Student: The target is a DUF6908 domain-containing protein from Alphaproteobacteria.

Target sequence: MLYETIYRKLDRLGAIAAIQSGKDYDKSHIGEPFMDLNMDVLERRADTIVIALSHYFQQNGDLCADPDMEIRIYPERAMAEALTFQQAIPPLYREVYPAPGKVVPELKRELNDFLNLWLNNCLRQGHRFTEAA

Starting nanobody, numbered sequentially: QVQLQESGGGLVQPGGSLRLSCTASESLSNIDRIGWYRQISGKERELVARIKLRVDITDYSDSVKGRFTITRDNTKNTVYLQMNSLKRGDTAVYYCNARAFTSGGIQHIWGQGTQVTVSS

Computed backbone of the complex, before any changes:
């Protein structure tokens, strides 16, 4: 159950608790060589939440995504799914749902598989969001 | 660092139009996402429209699709929300929100809000 597994990893990361505490932003910092993990809450509805989960690095004074992914969370179903993928170098942007009622099926599989792996890496590195600011 | 200033709210009849402006205190080149949220009295703040500036992609909530248009003017560091075919249910405080890149990290900014009232 890929989408339930993604949700459980977000929960283990402390993201679900941070969202429920009302935070609109949180950061996990473990130190070099590991990038900070950022969470931004983009949208809250009665039945879904959308976040951006990201790593950023600096190049020539600019913050560059590596990557930045938007994720939809379904708390009542304990499920989550990838919506977008963005990176700065090389520039790349992908959407699973490019228009209302439309889906790119190969991309849905690819990005959710990547998200699942990426979350595993974050957990192994020791990333955790805090419950308090 | 980055500050947002909203304007253009007011009173309008149903079916009317308004144009909201959100001006950033710095160049839009340092902003990743900027958009409009609204808070209808007694409800939580909800997305209305958003631009992801680095990829030039816009998102709209279903309730405003086809009626509202978000645009930008980089020379004025300003984002606009053109609101057409306004309904009484669009009455809300409208907030501009941005996510900016700075040398100190990611900054999350809200404007103070502008009231839009749709009433005959």
């Amino acid at each position: 159950m890929l989408y339930e597994t993604i949700y459980r990893k977000l929960d283990r990361l402390g993201a679900i608790a941070a969202i429920q505490s009302g935070k609109d932003y949180d950061k996990s910092h473990i130190g070099e060589p590991f990038m900070d993990l950022n969470m931004d809450v983009l949208e809250r509805r009665a039945d879904t939440i959308v976040i951006a989960l990201s790593h950023y690095f600096q190049q020539n004074g600019d913050l560059c995504a590596d990557p930045d992914m938007e994720i939809r969370i379904y708390p009542e179903r304990a499920m989550a799914e990838a919506l977008t993928f963005q990176q700065a170098i090389p520039p790349l942007y992908r959407e699973v749902y490019p228009a209302p009622g439309k889906v790119v099926p190969e991309l849905k599989r690819e990005l959710n598989d990547f998200l699942n792996l990426w979350l595993n890496n974050c957990l192994r590195q020791g990333h955790r969001f805090t419950e308090a600011a | 660092q980055v500050q947002l200033q909203e304007s253009g709210g007011g009173l309008v009849q149903p079916g009317g139009s308004l144009r909201l402006s959100c001006t950033a205190s710095e160049s839009l080149s340092n902003i990743d996402r900027i958009g409009w949220y609204r808070q209808i009295s007694g409800k939580e703040r909800e997305l209305v429209a958003r631009i992801k500036l680095r990829v030039d992609i816009t998102d709209y909530s279903d309730s405003v699709k086809g009626r509202f248009t978000i645009t930008r003017d980089n020379t004025k560091n300003t984002v606009y929300l053109q609101m057409n075919s306004l309904k009484r249910g669009d009455t809300a405080v409208y907030y501009c929100n941005a996510r900016a890149f700075t040398s100190g990290g990611i900054q999350h900014i809200w404007g103070q809000g502008t009231q839009v009232t749709v009433s005959s």

All structures and effects here are computed predictions, judged at the binding interface, rather than measurements.

The first design is R33D+K52W+I57A+T102S. Binder Arg33 forms salt bridges with target Asp68 and Glu70, Lys52 pairs with Glu70 and hydrogen-bonds to Tyr93, Ile57 rests on Tyr93, and Thr102 grazes Leu63. How does predicted binding change?

Tutor: It erodes, so the starting nanobody remains the reference. No reliable pose emerges, but replacing positive side chains with an acid and an aromatic plausibly suits this acidic patch poorly.

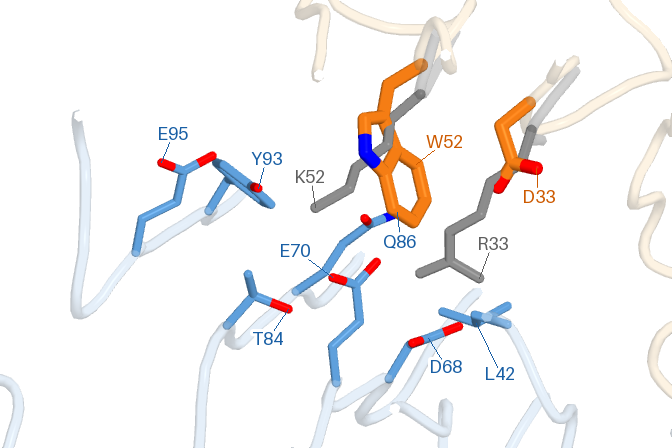
K52W and R33D laid onto the earlier pose near Asp68, Glu70 and Tyr93, with old side chains gray, new ones orange and target residues blue. Here and below, any dashes link polar atoms that lie close in one sampled model; the text goes by what most predictions agree on, which may be fewer bonds.

Student: Take R33Y+R50Q+R99K+H108M. Besides Arg33, this changes Arg50, marginally touching target Leu42 and Glu70; Arg99, bonded to target Asp40, Asp68 and Tyr56; and His108, lying against target Tyr25 and hydrogen-bonded to Asp40. Is it predicted to outperform the reference?

Tutor: No, it underperforms. Its placement is uncertain, though losing arginines near the target's acids may contribute.

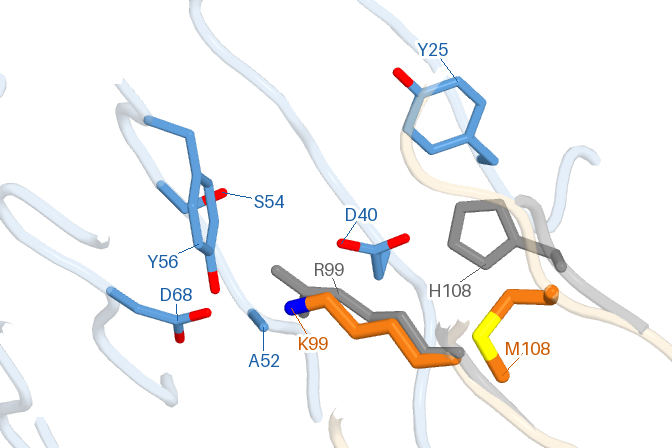
R99K and H108M laid onto the earlier pose near target Asp40, Tyr56 and Asp68.

Student: R50E+V55R+F101K+H108F also alters Val55, against target Tyr93, and Phe101, against target Tyr56 and Leu63. Does predicted binding get worse or better?

Tutor: Worse, most likely. Without a dependable pose, I can only suspect that charges are unwelcome where nonpolar side chains sat.

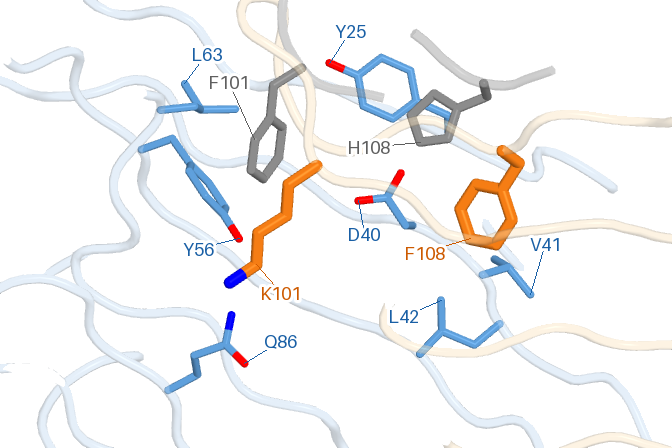
H108F and F101K near target Tyr25, Asp40, Tyr56 and Leu63.

Student: K52Y+H108W replaces the partners of target Glu70 and Asp40. What does that do to modelled binding?

Tutor: It weakens it. The geometry is unresolved, but tyrosine cannot keep lysine's salt bridge, and tryptophan may be too bulky.

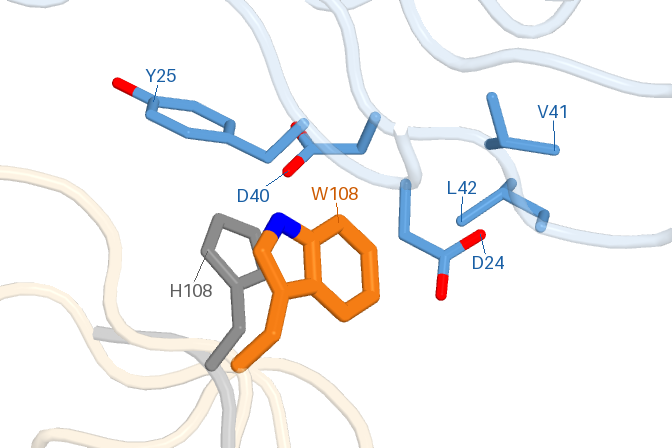
H108W laid onto the earlier pose near target Tyr25 and Asp40.

Student: K52P+T102I+G105E changes Lys52 and the CDR3 residues Thr102 and Gly105, which skim target Leu63. Is it expected to beat the reference?

Tutor: No, it falls short, with no trustworthy pose. Proline removes the charge facing target Glu70 and could distort CDR2.

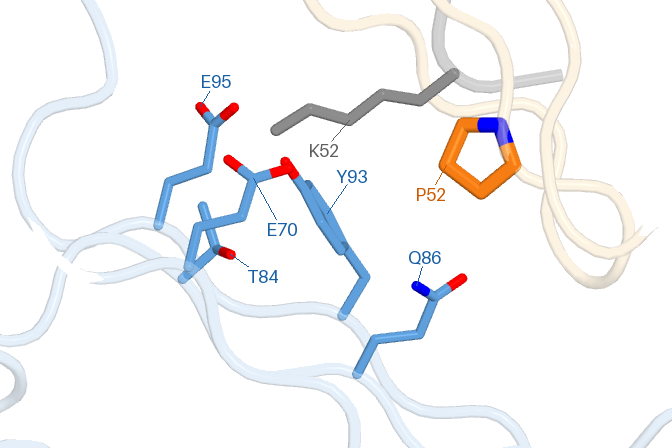
K52P near target Glu70 and Tyr93.

Student: And F101Y+G105A, where both old residues touch target Leu63 and Phe101 also meets Tyr56: worse or better predicted binding?

Tutor: Most likely neither, and the reference stays. These are modest chemical changes, but the pose is too uncertain to show how they fit.

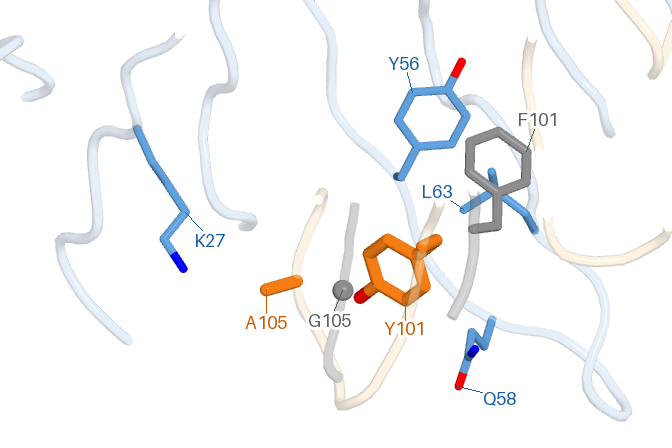
F101Y and G105A near target Tyr56 and Leu63.

Student: K52N+R54N+I106L+H108Y changes Lys52 and His108, plus Arg54, which brushes target Leu63 and Gln86, and Ile106, which leans on target Tyr56. What happens to predicted binding?

Tutor: It declines. No clear pose explains why, though CDR2 loses positive charge opposite an acidic surface.

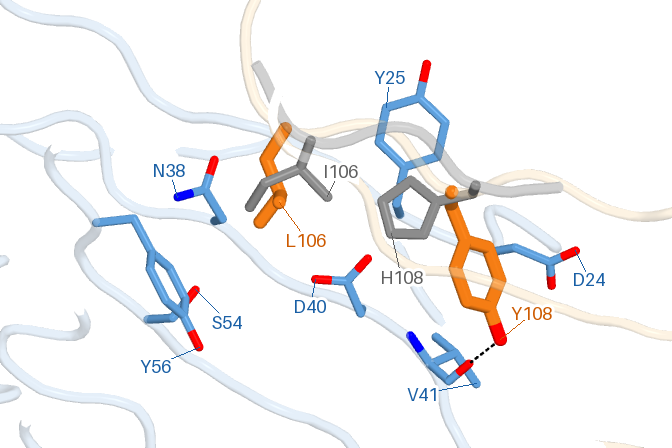
H108Y and I106L near target Tyr25, Asp40 and Tyr56.

Student: R33P+R99H+F101W+I106K replaces the arginines paired with target Asp68 and the nonpolar residues against Tyr56. Does it outperform the reference in the predictions?

Tutor: No, it does worse. The binder cannot be placed reliably, but neither proline nor histidine is likely to preserve those salt bridges.

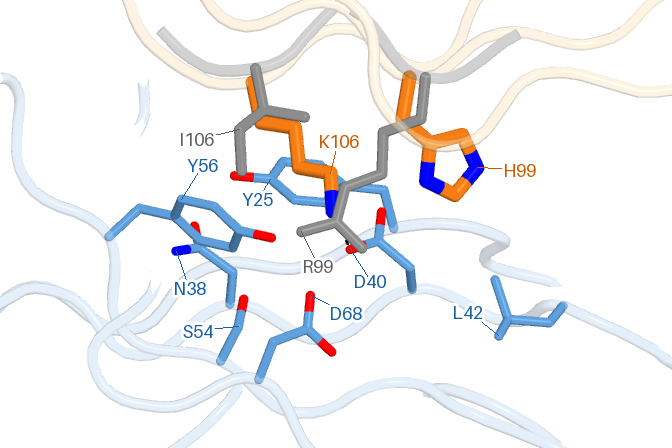
R99H and I106K near target Asp40, Tyr56 and Asp68.

Student: R33K+R54K+R99T+T102S changes those same arginines, along with Arg54 and Thr102 at the edge of target Leu63. Is binding expected to get worse or better?

Tutor: Worse, most likely, again without a settled pose. Threonine lacks Arg99's charge and reach, although no mutation can be blamed alone.

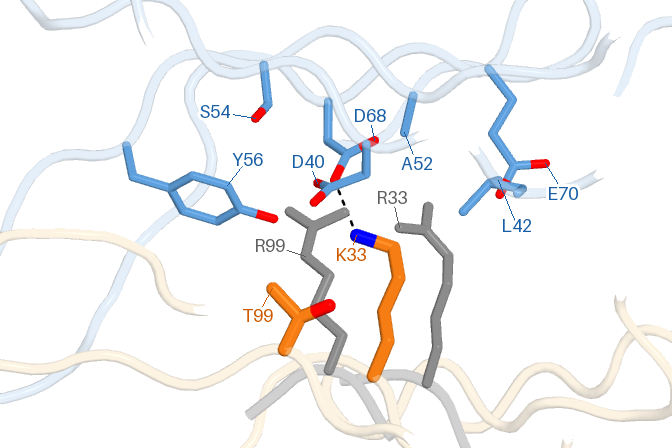
R33K and R99T near target Asp40, Asp68 and Glu70.

Student: In K52E+R54E, the old lysine pairs with target Glu70 and the arginine grazes Leu63 and Gln86. How does computed binding respond?

Tutor: It erodes. The pose is doubtful, but glutamates near target Glu70 would plausibly turn attraction into repulsion.

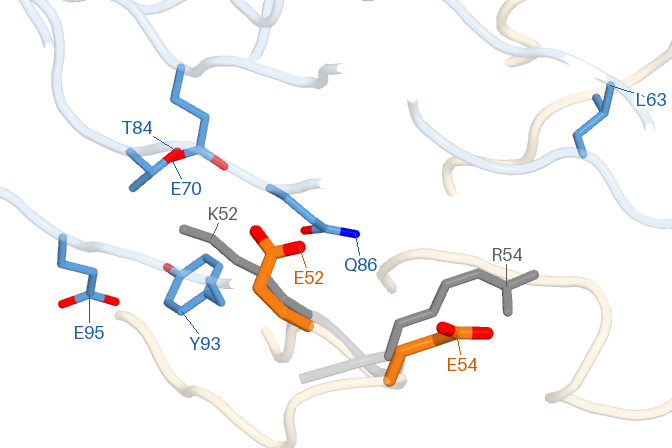
K52E and R54E laid onto the earlier pose near target Glu70, Gln86 and Glu95.

Student: R50W+K52M+V55F+G105S alters residues beside target Glu70, Tyr93 and Leu63. Is it predicted to surpass the reference?

Tutor: No, it underperforms. With the placement unclear, lost charge and added bulk in CDR2 are both possible causes.

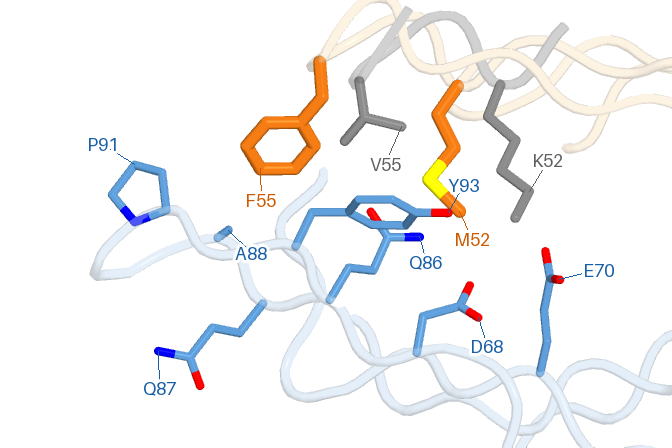
K52M and V55F near target Glu70, Gln86 and Tyr93.

Student: Consider R54K+I57V+G104S+I106V. Arg54 brushes target Leu63 and Gln86, Ile57 meets Tyr93, Ile106 meets Tyr56, and Gly104 has no steady contact. Worse or better predicted binding?

Tutor: Much better, most likely, and this becomes the reference. Lys54 and Val57 keep their predecessors' contacts, Ser104 makes no stable one, and Val106 lies against target Tyr25. Binder Lys52 now also presses on target Tyr93, and Val55 on Gln86. Slightly smaller side chains may let the loops settle with the salt-bridging residues intact, but the credit is shared.

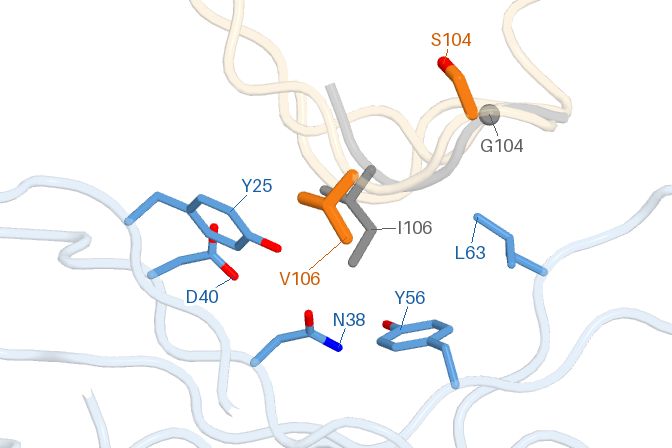
I106V and G104S near target Tyr25, Asp40 and Tyr56.

Student: Binder Val55 now sits against target Gln86 and Tyr93. How does V55L change predicted binding?

Tutor: It erodes it. Leucine keeps those partners, and binder Arg99 gains a hydrogen bond to target Ser54. However, binder Lys52 and Val57 lose their packing against target Tyr93, as does Leu47 against Glu43. The longer side chain probably displaces its neighbours.

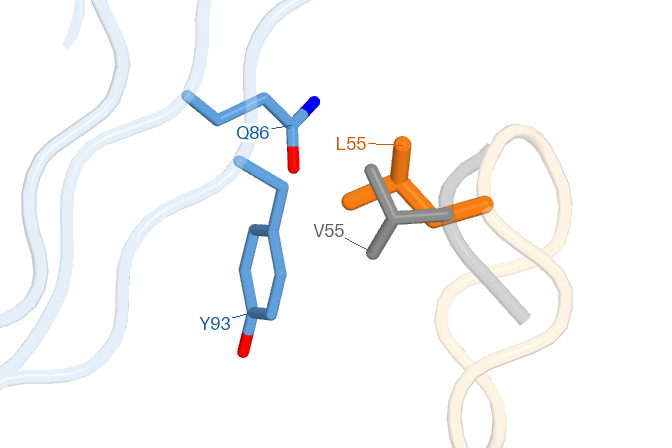
V55L beside target Gln86 and Tyr93.

Student: Binder Phe101 still rests on target Tyr56 and Leu63. Is F101Y alone predicted to outperform the reference?

Tutor: No, it underperforms. Tyrosine keeps both contacts, while binder Lys52 loses its packing against target Tyr93. The hydroxyl apparently adds nothing useful, but the local contacts don't explain the decline, and this mutation with G105A was about neutral earlier.

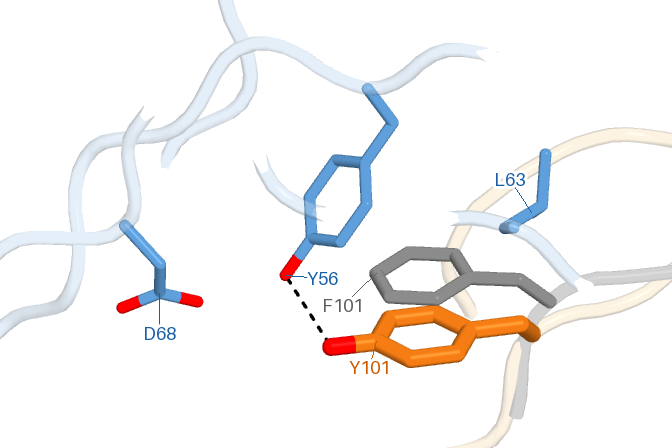
F101Y beside target Tyr56 and Leu63.

Student: Binder Asp32, in CDR1, hydrogen-bonds to target Tyr56 and lies near Asp68. Does D32N make predicted binding worse or better?

Tutor: Better, most likely, making it the new reference. Asn32 nestles against target Tyr56 and hydrogen-bonds to Tyr56, Asp68 and Gln86, while binder Arg33 gains packing against target Leu42 and Glu70. The neutral amide probably helps by donating a hydrogen bond where like charges faced each other.

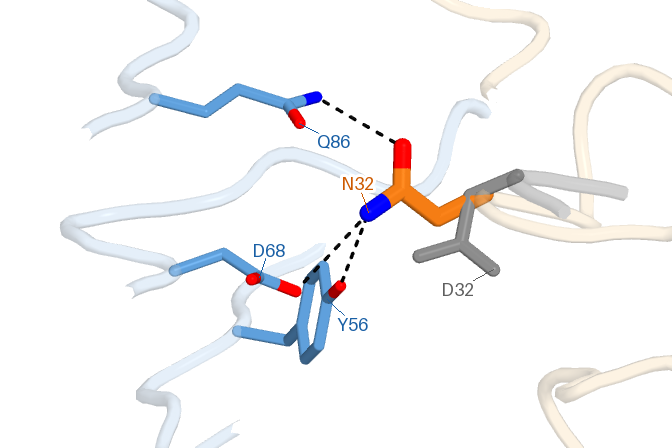
D32N among target Tyr56, Asp68 and Gln86.

Student: N32D+L53F+F101L changes that asparagine, along with Leu53, which has no lasting target contact, and Phe101, now against target Leu63. What is the predicted effect?

Tutor: It boosts binding, and all these mutations carry forward. Asp32 keeps its bond to target Tyr56 but again faces Asp68, and binder Arg33 loses its added packing. Phe53 makes no steady contact, and Leu101 stays on target Leu63. Binder Ser103 gains a backbone hydrogen bond with target Lys27, and Val106 reaches Asn38. Since asparagine helped on its own, the changes at 53 and 101 probably outweigh its loss, perhaps by reseating CDR3.

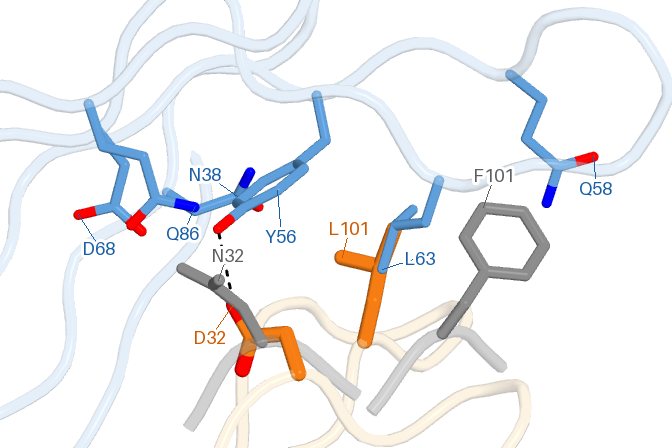
N32D and F101L near target Tyr56, Leu63 and Asp68.

Student: Binder Ser104 only skims target Tyr25 and Lys27. Is S104F expected to beat the reference?

Tutor: No, it does far worse. Phe104 makes a backbone hydrogen bond with target Lys27, and binder His108 gains packing against Tyr25. But binder Ser103 loses its bond with target Lys27, Gln107 its bond to Tyr25, and Val106 its contact with Asp40. The large ring may rearrange the loop without finding a surface to cover.

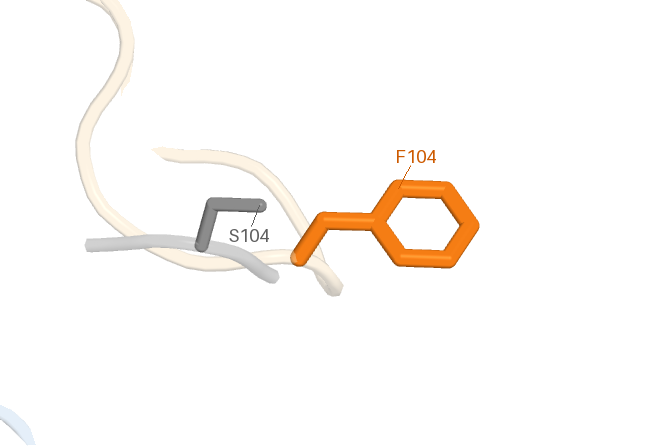
S104F, with the old binder laid onto the new pose and no target residue close enough to draw.

Student: In L101V+V106I, the old leucine touches target Leu63, and the old valine touches Asn38, Asp40 and Tyr56. Worse or better predicted binding?

Tutor: Better, most likely. Val101 meets target Tyr56 as well as Leu63, and Ile106 adds Tyr25. Binder Ser104 takes over the backbone bond with target Lys27, and framework Glu44 engages target Arg45 and Ala46, although Asp32 loses its bond to Tyr56. Shrinking one side chain while lengthening the other may fit this surface more closely, but their effects cannot be separated.

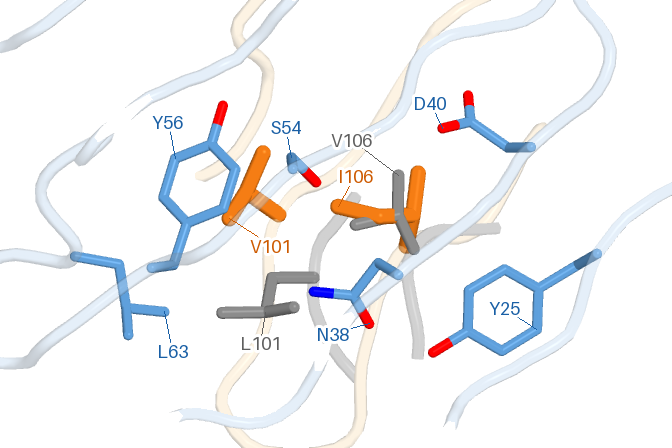
V106I and L101V near target Tyr25, Asn38, Tyr56 and Leu63.

Student: Which design is best overall?

Tutor: That last one, with a confidently modelled interface and far better predicted binding than the start. It carries L53F+R54K+I57V+F101V+G104S, with positions 32 and 106 back to their original residues.

Final sequence: QVQLQESGGGLVQPGGSLRLSCTASESLSNIDRIGWYRQISGKERELVARIKFKVDVTDYSDSVKGRFTITRDNTKNTVYLQMNSLKRGDTAVYYCNARAVTSSGIQHIWGQGTQVTVSS

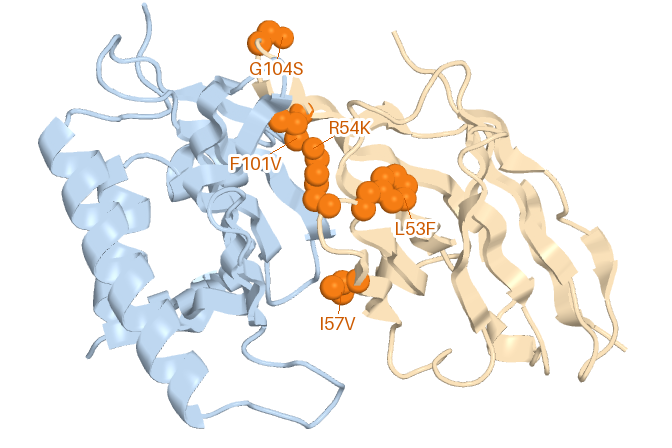
The final complex, with the target pale blue, the binder pale orange and side chains that differ from the start as orange spheres.

Student: What does this target want from a binder?

Tutor: The predictions favor positive side chains facing its acids: binder Arg33 with target Asp68 and Glu70, Arg50 and Lys52 with Glu70, and Arg99 with Asp40 and Asp68. Binder His108 adds a hydrogen bond to target Asp40. Every design replacing any of these fared worse, though always with several mutations at once.

Around those charges, they favor compact nonpolar side chains: binder Val55 and Val57 on target Tyr93, Val101 on Tyr56 and Leu63, and Ile106 across Tyr25, Asn38, Asp40 and Tyr56. Framework Glu44 and Glu46 extend the interface to target Arg45. Asparagine at binder position 32 helped when changed alone, but is untested in the final design.

They disfavor extra bulk at binder positions 55 and 104, tyrosine at 101 in the improved binder and, less certainly, new acidic residues facing target Asp68 and Glu70.